# Editing a minibinder against a Streptomyces TetR-like protein

The target is a TetR-like C-terminal domain-containing protein from Streptomyces.

Target sequence: MGAVALEGFAELTASLRAAVQEGAAGREAMAALARAYTDFAAGNPALYDAMFSLDNGLPFADEATPAPLREAFQSLLDPLADHTRPDEPGLFVETFWAALHGLVTLTRAGRLPTDRVPDRLTLLVNRFVPR

Starting minibinder: SKEKEFKKILKEYKKIEKAFEEFIKNLNKENMEKDFEKLKEKAFKTLRKFVKFKKKNGFSEETKELDKYFTYLFDDFKAVQQVYLIIKAAQ

Predicted structure:
């Protein structure tokens, strides 16, 4: 298991939690999370690869999920918990995270133009939390 | 100084890049996995230093360029991973 990958998830968690102002709700919170996530990935592309794309030897069972990975997931869930209805909260956050990861990876692969990143994030947030 | 610290990190990166080129040139199926894991471990240790450097000193054109070089190296590492996963699956 790569210590740098675990530290990467801890840094992602710190970035996500710092981005959400106390009292921010719904679309505002999700927009802040989306911007922080994509900024982290753009500013740390090699670290992002170490976290997600290279085999880092993580054993996966429910009880064995490393704490930094659980905390990264929780940092997305906590601000959005009251806005996941009617969806199950965990599935909502998983889908949101997958969408962010997909936008990051497709943009880095040259499949999506970089100049439209803010527009894509706005559209994504509006679909997850309408209004 | 931060310039000296960055030059040290860059020097470590270049040693890893050269070692990877030698690994590819002298590819040995019997030691492939062990040799690759050693290279990956060195790359991750140097990446960790680089991440700490960026957090302490901020971003620059030099750090963007080194980040890009790391991603090229990691693209090559992903390819090596696929090769030996295929070899294992064929056994």
């Amino acid at each position: 298991m790569g210590a740098v990958a675990l530290e990467g998830f801890a840094e992602l968690t710190a970035s996500l939690r710092a981005a959400v102002q106390e009292g921010a709700a719904g679309r505002e919170a999700m927009a802040a999370l989306a911007r922080a996530y994509t900024d982290f990935a753009a500013g740390n592309p090699a670290l992002y690869d170490a976290m997600f794309s290279l085999d880092n030897g993580l054993p996966f069972a429910d009880e064995a999920t490393p704490a930094p990975l659980r905390e990264a997931f929780q940092s997305l869930l906590d601000p959005l918990a009251d806005h996941t209805r009617p969806d199950e909260p965990g599935l909502f956050v998983e889908t949101f995270w997958a969408a962010l990861h997909g936008l990051v990876t497709l943009t880095r692969a040259g499949r999506l133009p970089t100049d439209r990143v803010p527009d894509r994030l706005t559209l994504l947030v509006n679909r997850f939390v309408p209004r | 100084s931060k310039e000296k610290e960055f030059k040290k990190i860059l020097k470590e990166y270049k040693k890893i890049e050269k070692a990877f080129e030698e690994f590819i040139k002298n590819l040995n199926k019997e030691n492939m996995e062990k040799d690759f894991e050693k290279l990956k471990e060195k790359a991750f240790k140097t990446l960790r230093k680089f991440v700490k450097f960026k957090k302490k000193n901020g971003f620059s054109e030099e750090t963007k360029e080194l980040d890009k070089y790391f991603t090229y190296l990691f693209d090559d590492f992903k390819a090596v991973q696929q090769v030996y996963l295929i070899i294992k699956a064929a056994q």

All structures and changes in binding described here come from computation, not from experiment.

## Candidate 1: K40F

K40F, in the binder's second helix, is predicted to be severely damaging. The original lysine hydrogen-bonds to the backbone of target D55, which a phenylalanine side chain cannot do. The candidate has no reliable bound structure, so the lost bond is only a possible cause. The starting design remains the current lead.

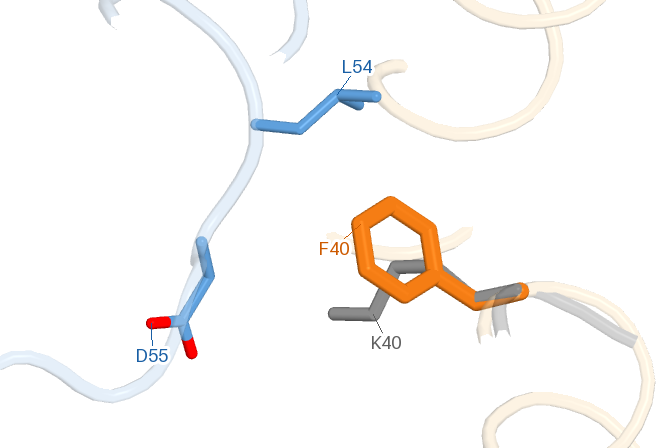
K40F is overlaid on the earlier design's pose near target L54 and D55, with the old side chain gray, the new one orange and target residues blue. In every panel, a dashed line is a polar contact in that particular model; the description keeps to bonds found in a majority of the models.

## Candidate 2: F44V

With F44V, also in helix 2, the modelled interaction gets much weaker. The binder's phenylalanine lies against target V4, A50 and L54, and with valine the model cannot place the binder with any certainty. A short, branched side chain is probably unable to span this nonpolar patch. The edit is dropped.

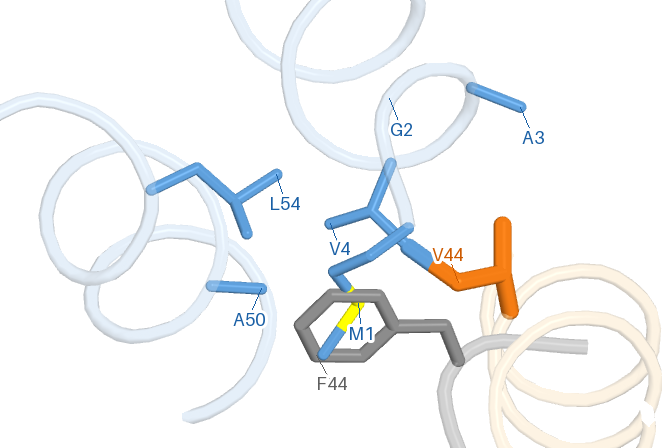
F44V is shown with target residues including V4, A50 and L54.

## Candidate 3: D67S and K78R

Together, the helix 3 edits D67S and K78R are predicted to impair binding. Binder D67 rests against target P45 and hydrogen-bonds to the backbone of A46, whereas serine makes no lasting contact. Arginine keeps the salt bridge from binder K78 to target D49, but leans on L54 instead of S53 and comes near the target's R108, another positive charge.

Elsewhere, some contacts form, while binder K55 loses its salt bridge to target E11. Either edit could be responsible, and neither is kept.

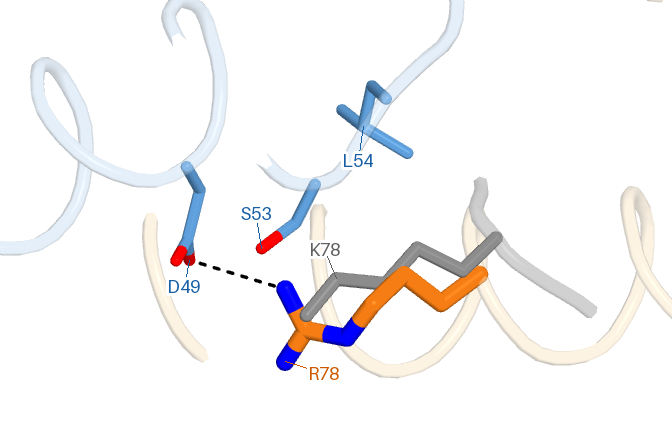
K78R is shown with target D49, S53 and L54.

## Candidate 4: N31T and T71V

The pairing of N31T, in a binder loop, and T71V, in helix 3, is predicted to be advantageous. Position 31 has no persistent contact with the target before or after. At position 71, both threonine and valine sit against target P45 and A46.

Valine is much like threonine in shape, with a methyl in place of the hydroxyl, which may suit these nonpolar neighbours. The contacts are unchanged, however, and neither edit is tested alone, so the credit stays with the pair. This candidate becomes the current lead.

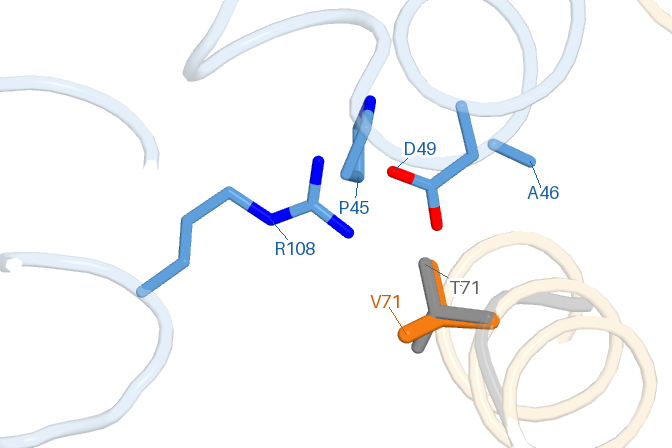
T71V is shown with target P45, A46, D49 and R108.

## Candidate 5: F70Y and K78L

Combining F70Y and K78L in helix 3 is predicted to impair binding greatly. In the current lead, binder F70 contacts target A46, and binder K78 pairs with D49 while touching S53. The candidate gives no dependable complex to inspect. Leucine cannot form the salt bridge, and tyrosine may bring a hydroxyl into a nonpolar spot, but these effects cannot be separated. Both edits are discarded.

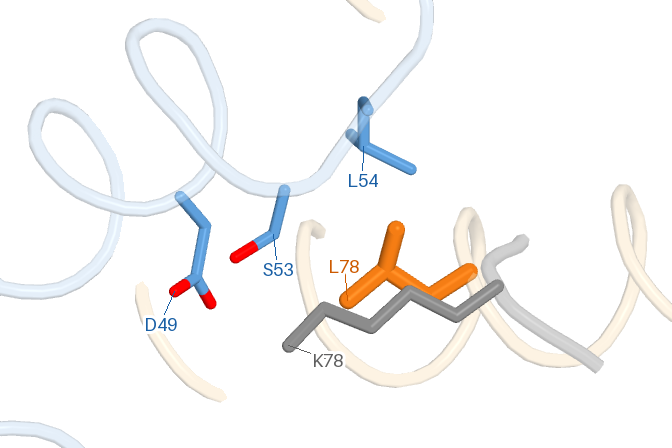
K78L is overlaid on the earlier design's pose beside target D49, S53 and L54.

## Candidate 6: K40D and F44L

The modelled interaction becomes far weaker with K40D and F44L in helix 2. In the current lead, binder K40 touches target M1 and bonds to the D55 backbone; aspartate merely grazes M1. Binder F44 reaches target M1, V4, A50, L54 and N56, while leucine retains only M1 and V4.

The loss spreads, with binder F74 leaving target L54 and binder D67 giving up its hydrogen bond. Smaller side chains seem unable to hold the target's loop around L54, though the share of each edit is unknown. The current lead stands.

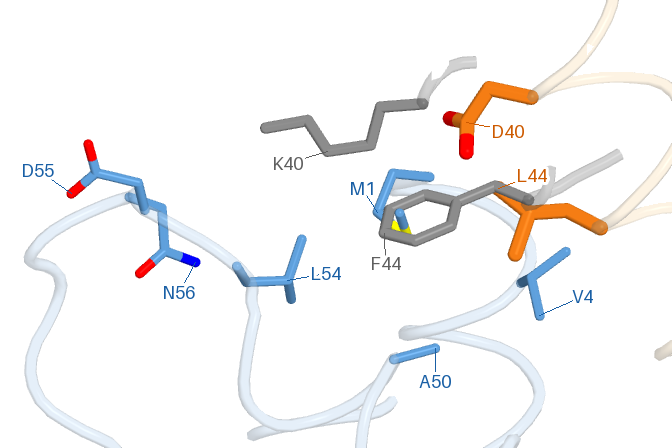
F44L and K40D are shown with target M1, V4, A50, L54, D55 and N56.

## Candidate 7: Q81H

Q81H, in helix 3, is predicted to be highly damaging. The glutamine touches target L54 and hydrogen-bonds to the backbone of D55, but histidine keeps no regular contact. Binder K40 also loses its bond to that backbone, and binder F44 parts from target A50. Histidine can form hydrogen bonds, yet its rigid ring probably cannot reach where the flexible glutamine does. The edit is not retained.

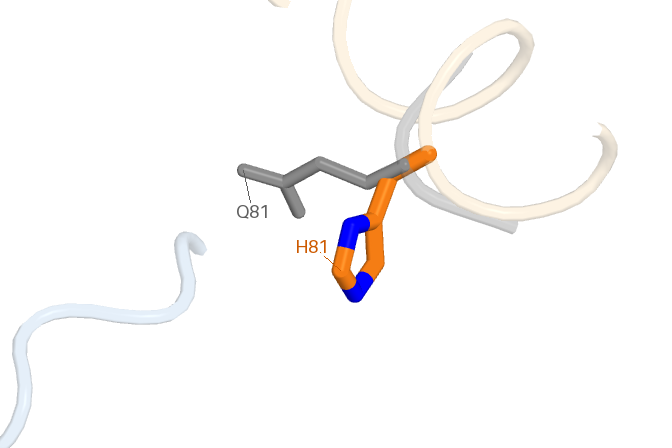
Q81H is shown with the old binder overlaid on the new pose and no target residue near enough to draw.

## Candidate 8: K78V

On its own, K78V in helix 3 is predicted to impair binding. Valine touches target S53 and L54, but lysine's salt bridge to target D49 is gone. Because this edit stands alone, it suggests that nonpolar contact here does not make up for the charge pair. The current lead keeps K78.

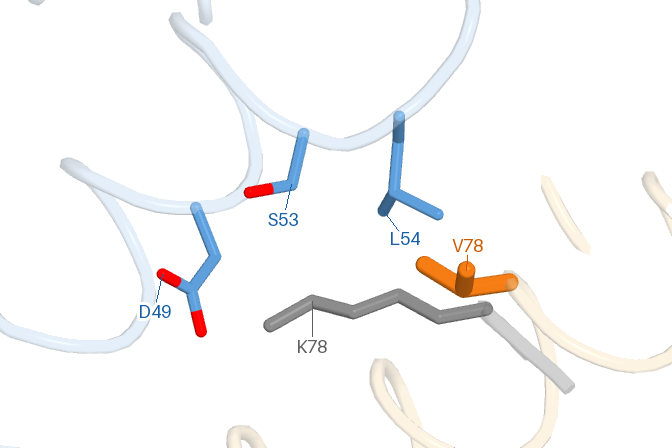
K78V is shown beside target D49, S53 and L54.

## Candidate 9: K54Q

With K54Q in helix 2, the modelled interaction gets stronger. The lysine hydrogen-bonds to target N44 and the backbone of G43, whereas glutamine has no stable partner on the target. Meanwhile, binder K40 moves its hydrogen bond from the backbone of target D55 to that of L54, and binder F77 comes to rest on target L54. Binder K40 and F44 both leave target M1.

The local contacts do not explain the gain. Lysine's bonds may not repay the cost of taking its charge out of water, or their release may let the binder settle better elsewhere. This candidate becomes the current lead, carrying N31T, T71V and K54Q.

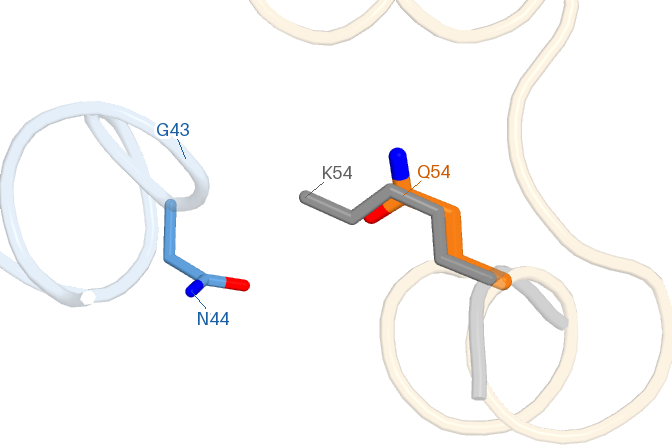
K54Q is shown with target G43 and N44.

## Candidate 10: Y13Q and K78E

Y13Q in helix 1, together with K78E in helix 3, is predicted to be very damaging. Position 13 stays clear of the target with either residue. Glutamate at 78 still touches target S53 and L54, but it sets a negative charge beside target D49, where lysine forms a salt bridge. Repulsion is a plausible cause, consistent with K78V, although Y13Q could also affect the binder's fold. Neither edit is carried forward.

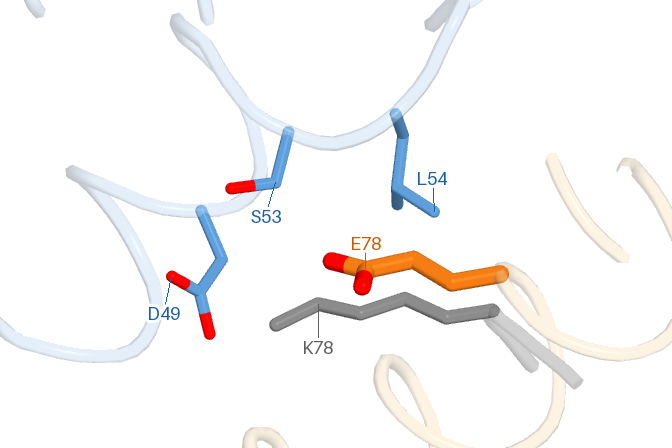
K78E is shown with target D49, S53 and L54.

## Candidate 11: R48A and V51L

The helix 2 edits R48A and V51L make the modelled interaction much weaker. Binder R48 lies along target A3, V4 and E7 and forms a salt bridge with E7; alanine reaches only V4. At position 51, leucine contacts target L47 just as valine does. Farther away, binder K40 shifts back to the target's D55 backbone.

Losing arginine's reach and charge is the more visible change, but the bulkier leucine may contribute. The current lead is unchanged.

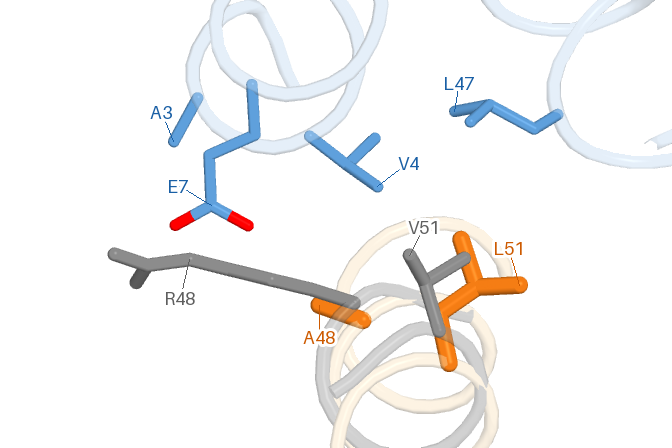
R48A and V51L are shown with target A3, V4, E7 and L47.

## Candidate 12: Q54K and F77L

Applying Q54K in helix 2 and F77L in helix 3 is predicted to impair binding sharply. The restored lysine again bonds to target G43 and N44, which glutamine leaves free. Leucine at 77 only brushes target L54, against which phenylalanine rests. Binder K40 loses its backbone bond, and binder F44 loses target A50. Undoing a favorable edit and shrinking a nonpolar side chain may both matter, and the pair is set aside.

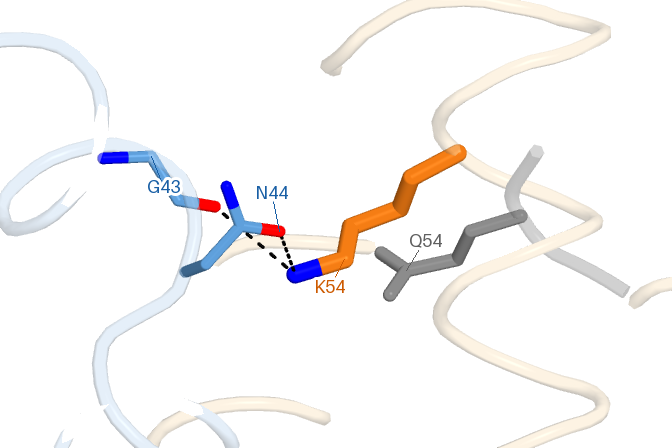
Q54K is shown with target G43 and N44.

## Candidate 13: Q81H

Q81H, now made in helix 3 of the current lead that carries Q54, is again predicted to be severely damaging. Here the glutamine hydrogen-bonds to the backbone of target S53, and histidine finds no lasting partner. Binder K40 and F77 both lose their hold on target L54. Glutamine's partner differs between the two backgrounds, which suggests that its value lies in reaching this stretch of backbone. Q81 stays.

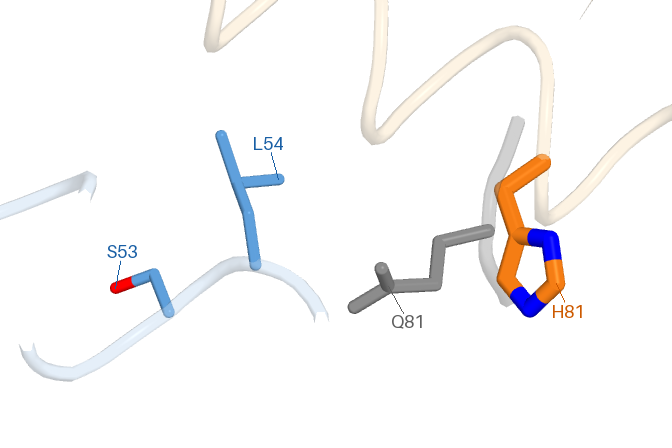
Q81H is shown near target S53 and L54.

## Candidate 14: E17D and Q54K

The modelled interaction gets weaker with E17D in helix 1 and Q54K in helix 2. Neither acidic residue at position 17 engages the target. Lysine regains its bonds to target G43 and N44, binder K40 returns to the target's D55 backbone, and binder F77 leaves target L54.

This largely reverses the rearrangement in candidate 9 and supports glutamine at 54, though an effect of E17D cannot be excluded. Both edits are dropped.

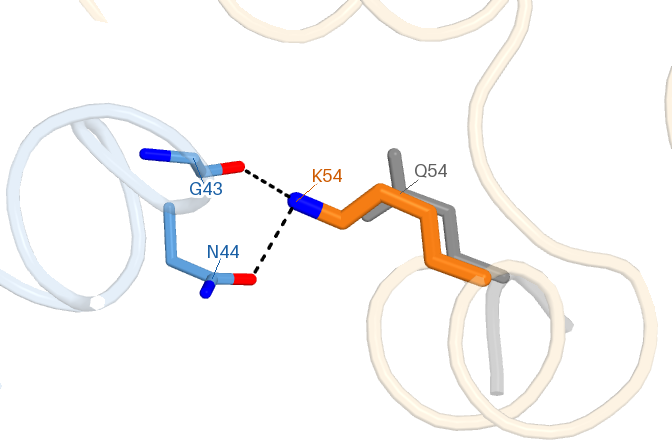
Q54K is shown beside target G43 and N44.

## Candidate 15: R48A and Q81H

R48A in helix 2, combined with Q81H in helix 3, is predicted to impair binding greatly. Alanine keeps target V4 but gives up A3 and the salt bridge to E7. Histidine loses the bond to the target's S53 backbone, and binder K40 and F77 again disengage from target L54. Since Q81H alone carries a large predicted penalty, this candidate says little about the cost of R48A. The current lead remains.

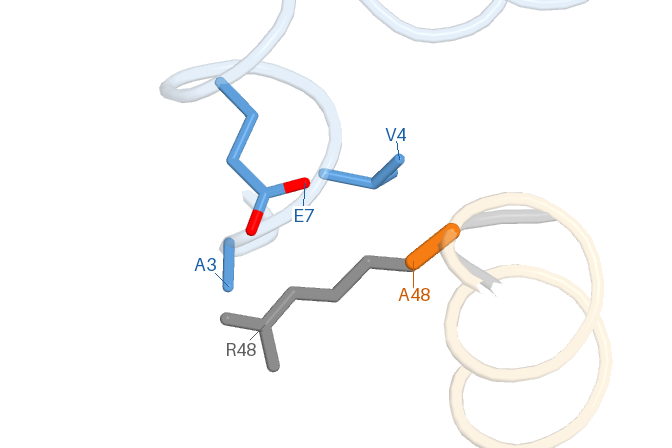
R48A is shown with target A3, V4 and E7.

## Candidate 16: F70L

With F70L in helix 3, the modelled interaction is far weaker. Phenylalanine and leucine both contact target A46, so the contacts leave the result unexplained. The ring may cover that small residue more fully or support the binder's own helices. F70 is retained.

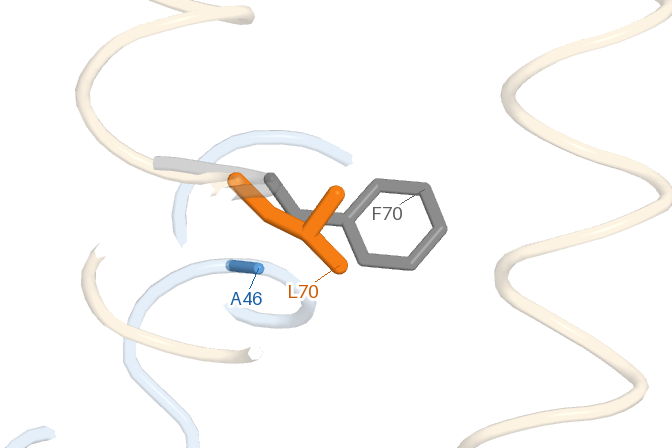
F70L is shown with target A46.

## Candidate 17: F77L and Q81H

The helix 3 pair F77L and Q81H is predicted to be strongly damaging. Leucine lacks phenylalanine's contact with target L54, and histidine lacks glutamine's bond to the target's S53 backbone. Binder K40 also loses its hydrogen bond, and the salt bridge from binder K78 to target D49 breaks. This edge of the interface appears to loosen as a whole, but Q81H could account for the outcome without F77L. Neither edit is kept.

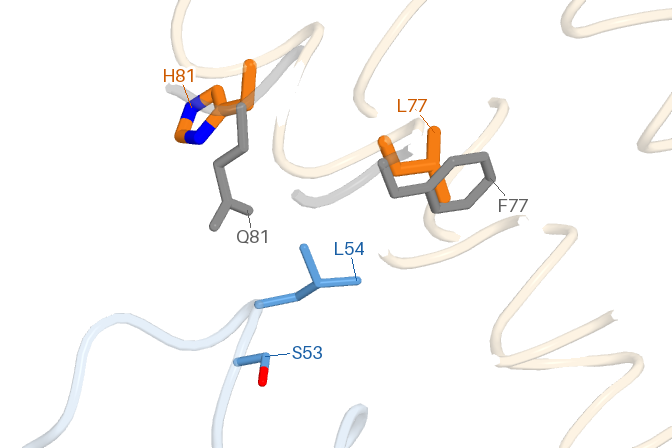
Q81H and F77L are shown with target S53 and L54.

## The final design

The best design overall is candidate 9, with N31T, T71V and K54Q. It is predicted to bind far better than the starting design, and its interface is modelled with confidence.

Final sequence: SKEKEFKKILKEYKKIEKAFEEFIKNLNKETMEKDFEKLKEKAFKTLRKFVKFQKKNGFSEETKELDKYFVYLFDDFKAVQQVYLIIKAAQ

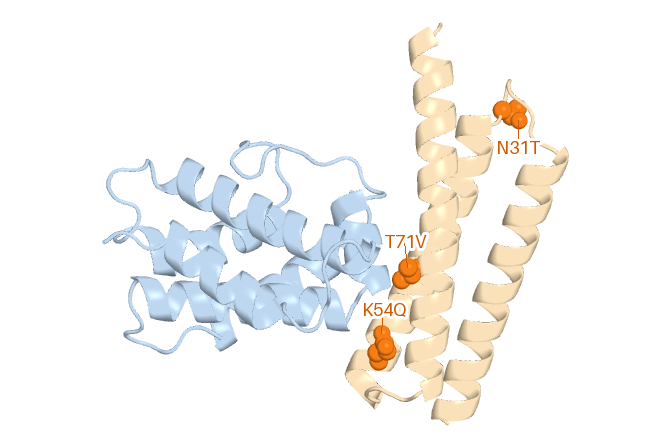
The final complex is shown with the target pale blue, the binder pale orange and the side chains that differ from the start as orange spheres.

## What the predictions favor against this target

The predictions favor a nonpolar centre, supplied by binder helices 2 and 3, over target V4, P45, A46, A50 and L54. Phenylalanine is preferred at binder positions 44 and 70, where single edits to smaller residues bring large predicted losses. Binder L47, V51, V71, F74 and F77 complete this surface. The evidence for V71 and F77 comes from paired edits, V51 changes only alongside R48A, and L47 and F74 are untested.

Around that centre, the favored design meets the target's acidic residues with positive side chains: binder K78 with D49, R48 with E7 and K55 with E11. K78 has the most direct support. Binder K40 and Q81 offer long, flexible hydrogen-bond donors to the target backbone from S53 to D55, while binder D67 bonds to the backbone of target A46. At binder position 54, neutral glutamine is favored over lysine, even though lysine makes more hydrogen bonds to the target.

The predictions argue against shrinking the binder's central aromatic residues, removing or reversing the charge at 78, and placing phenylalanine at 40 or histidine at 81.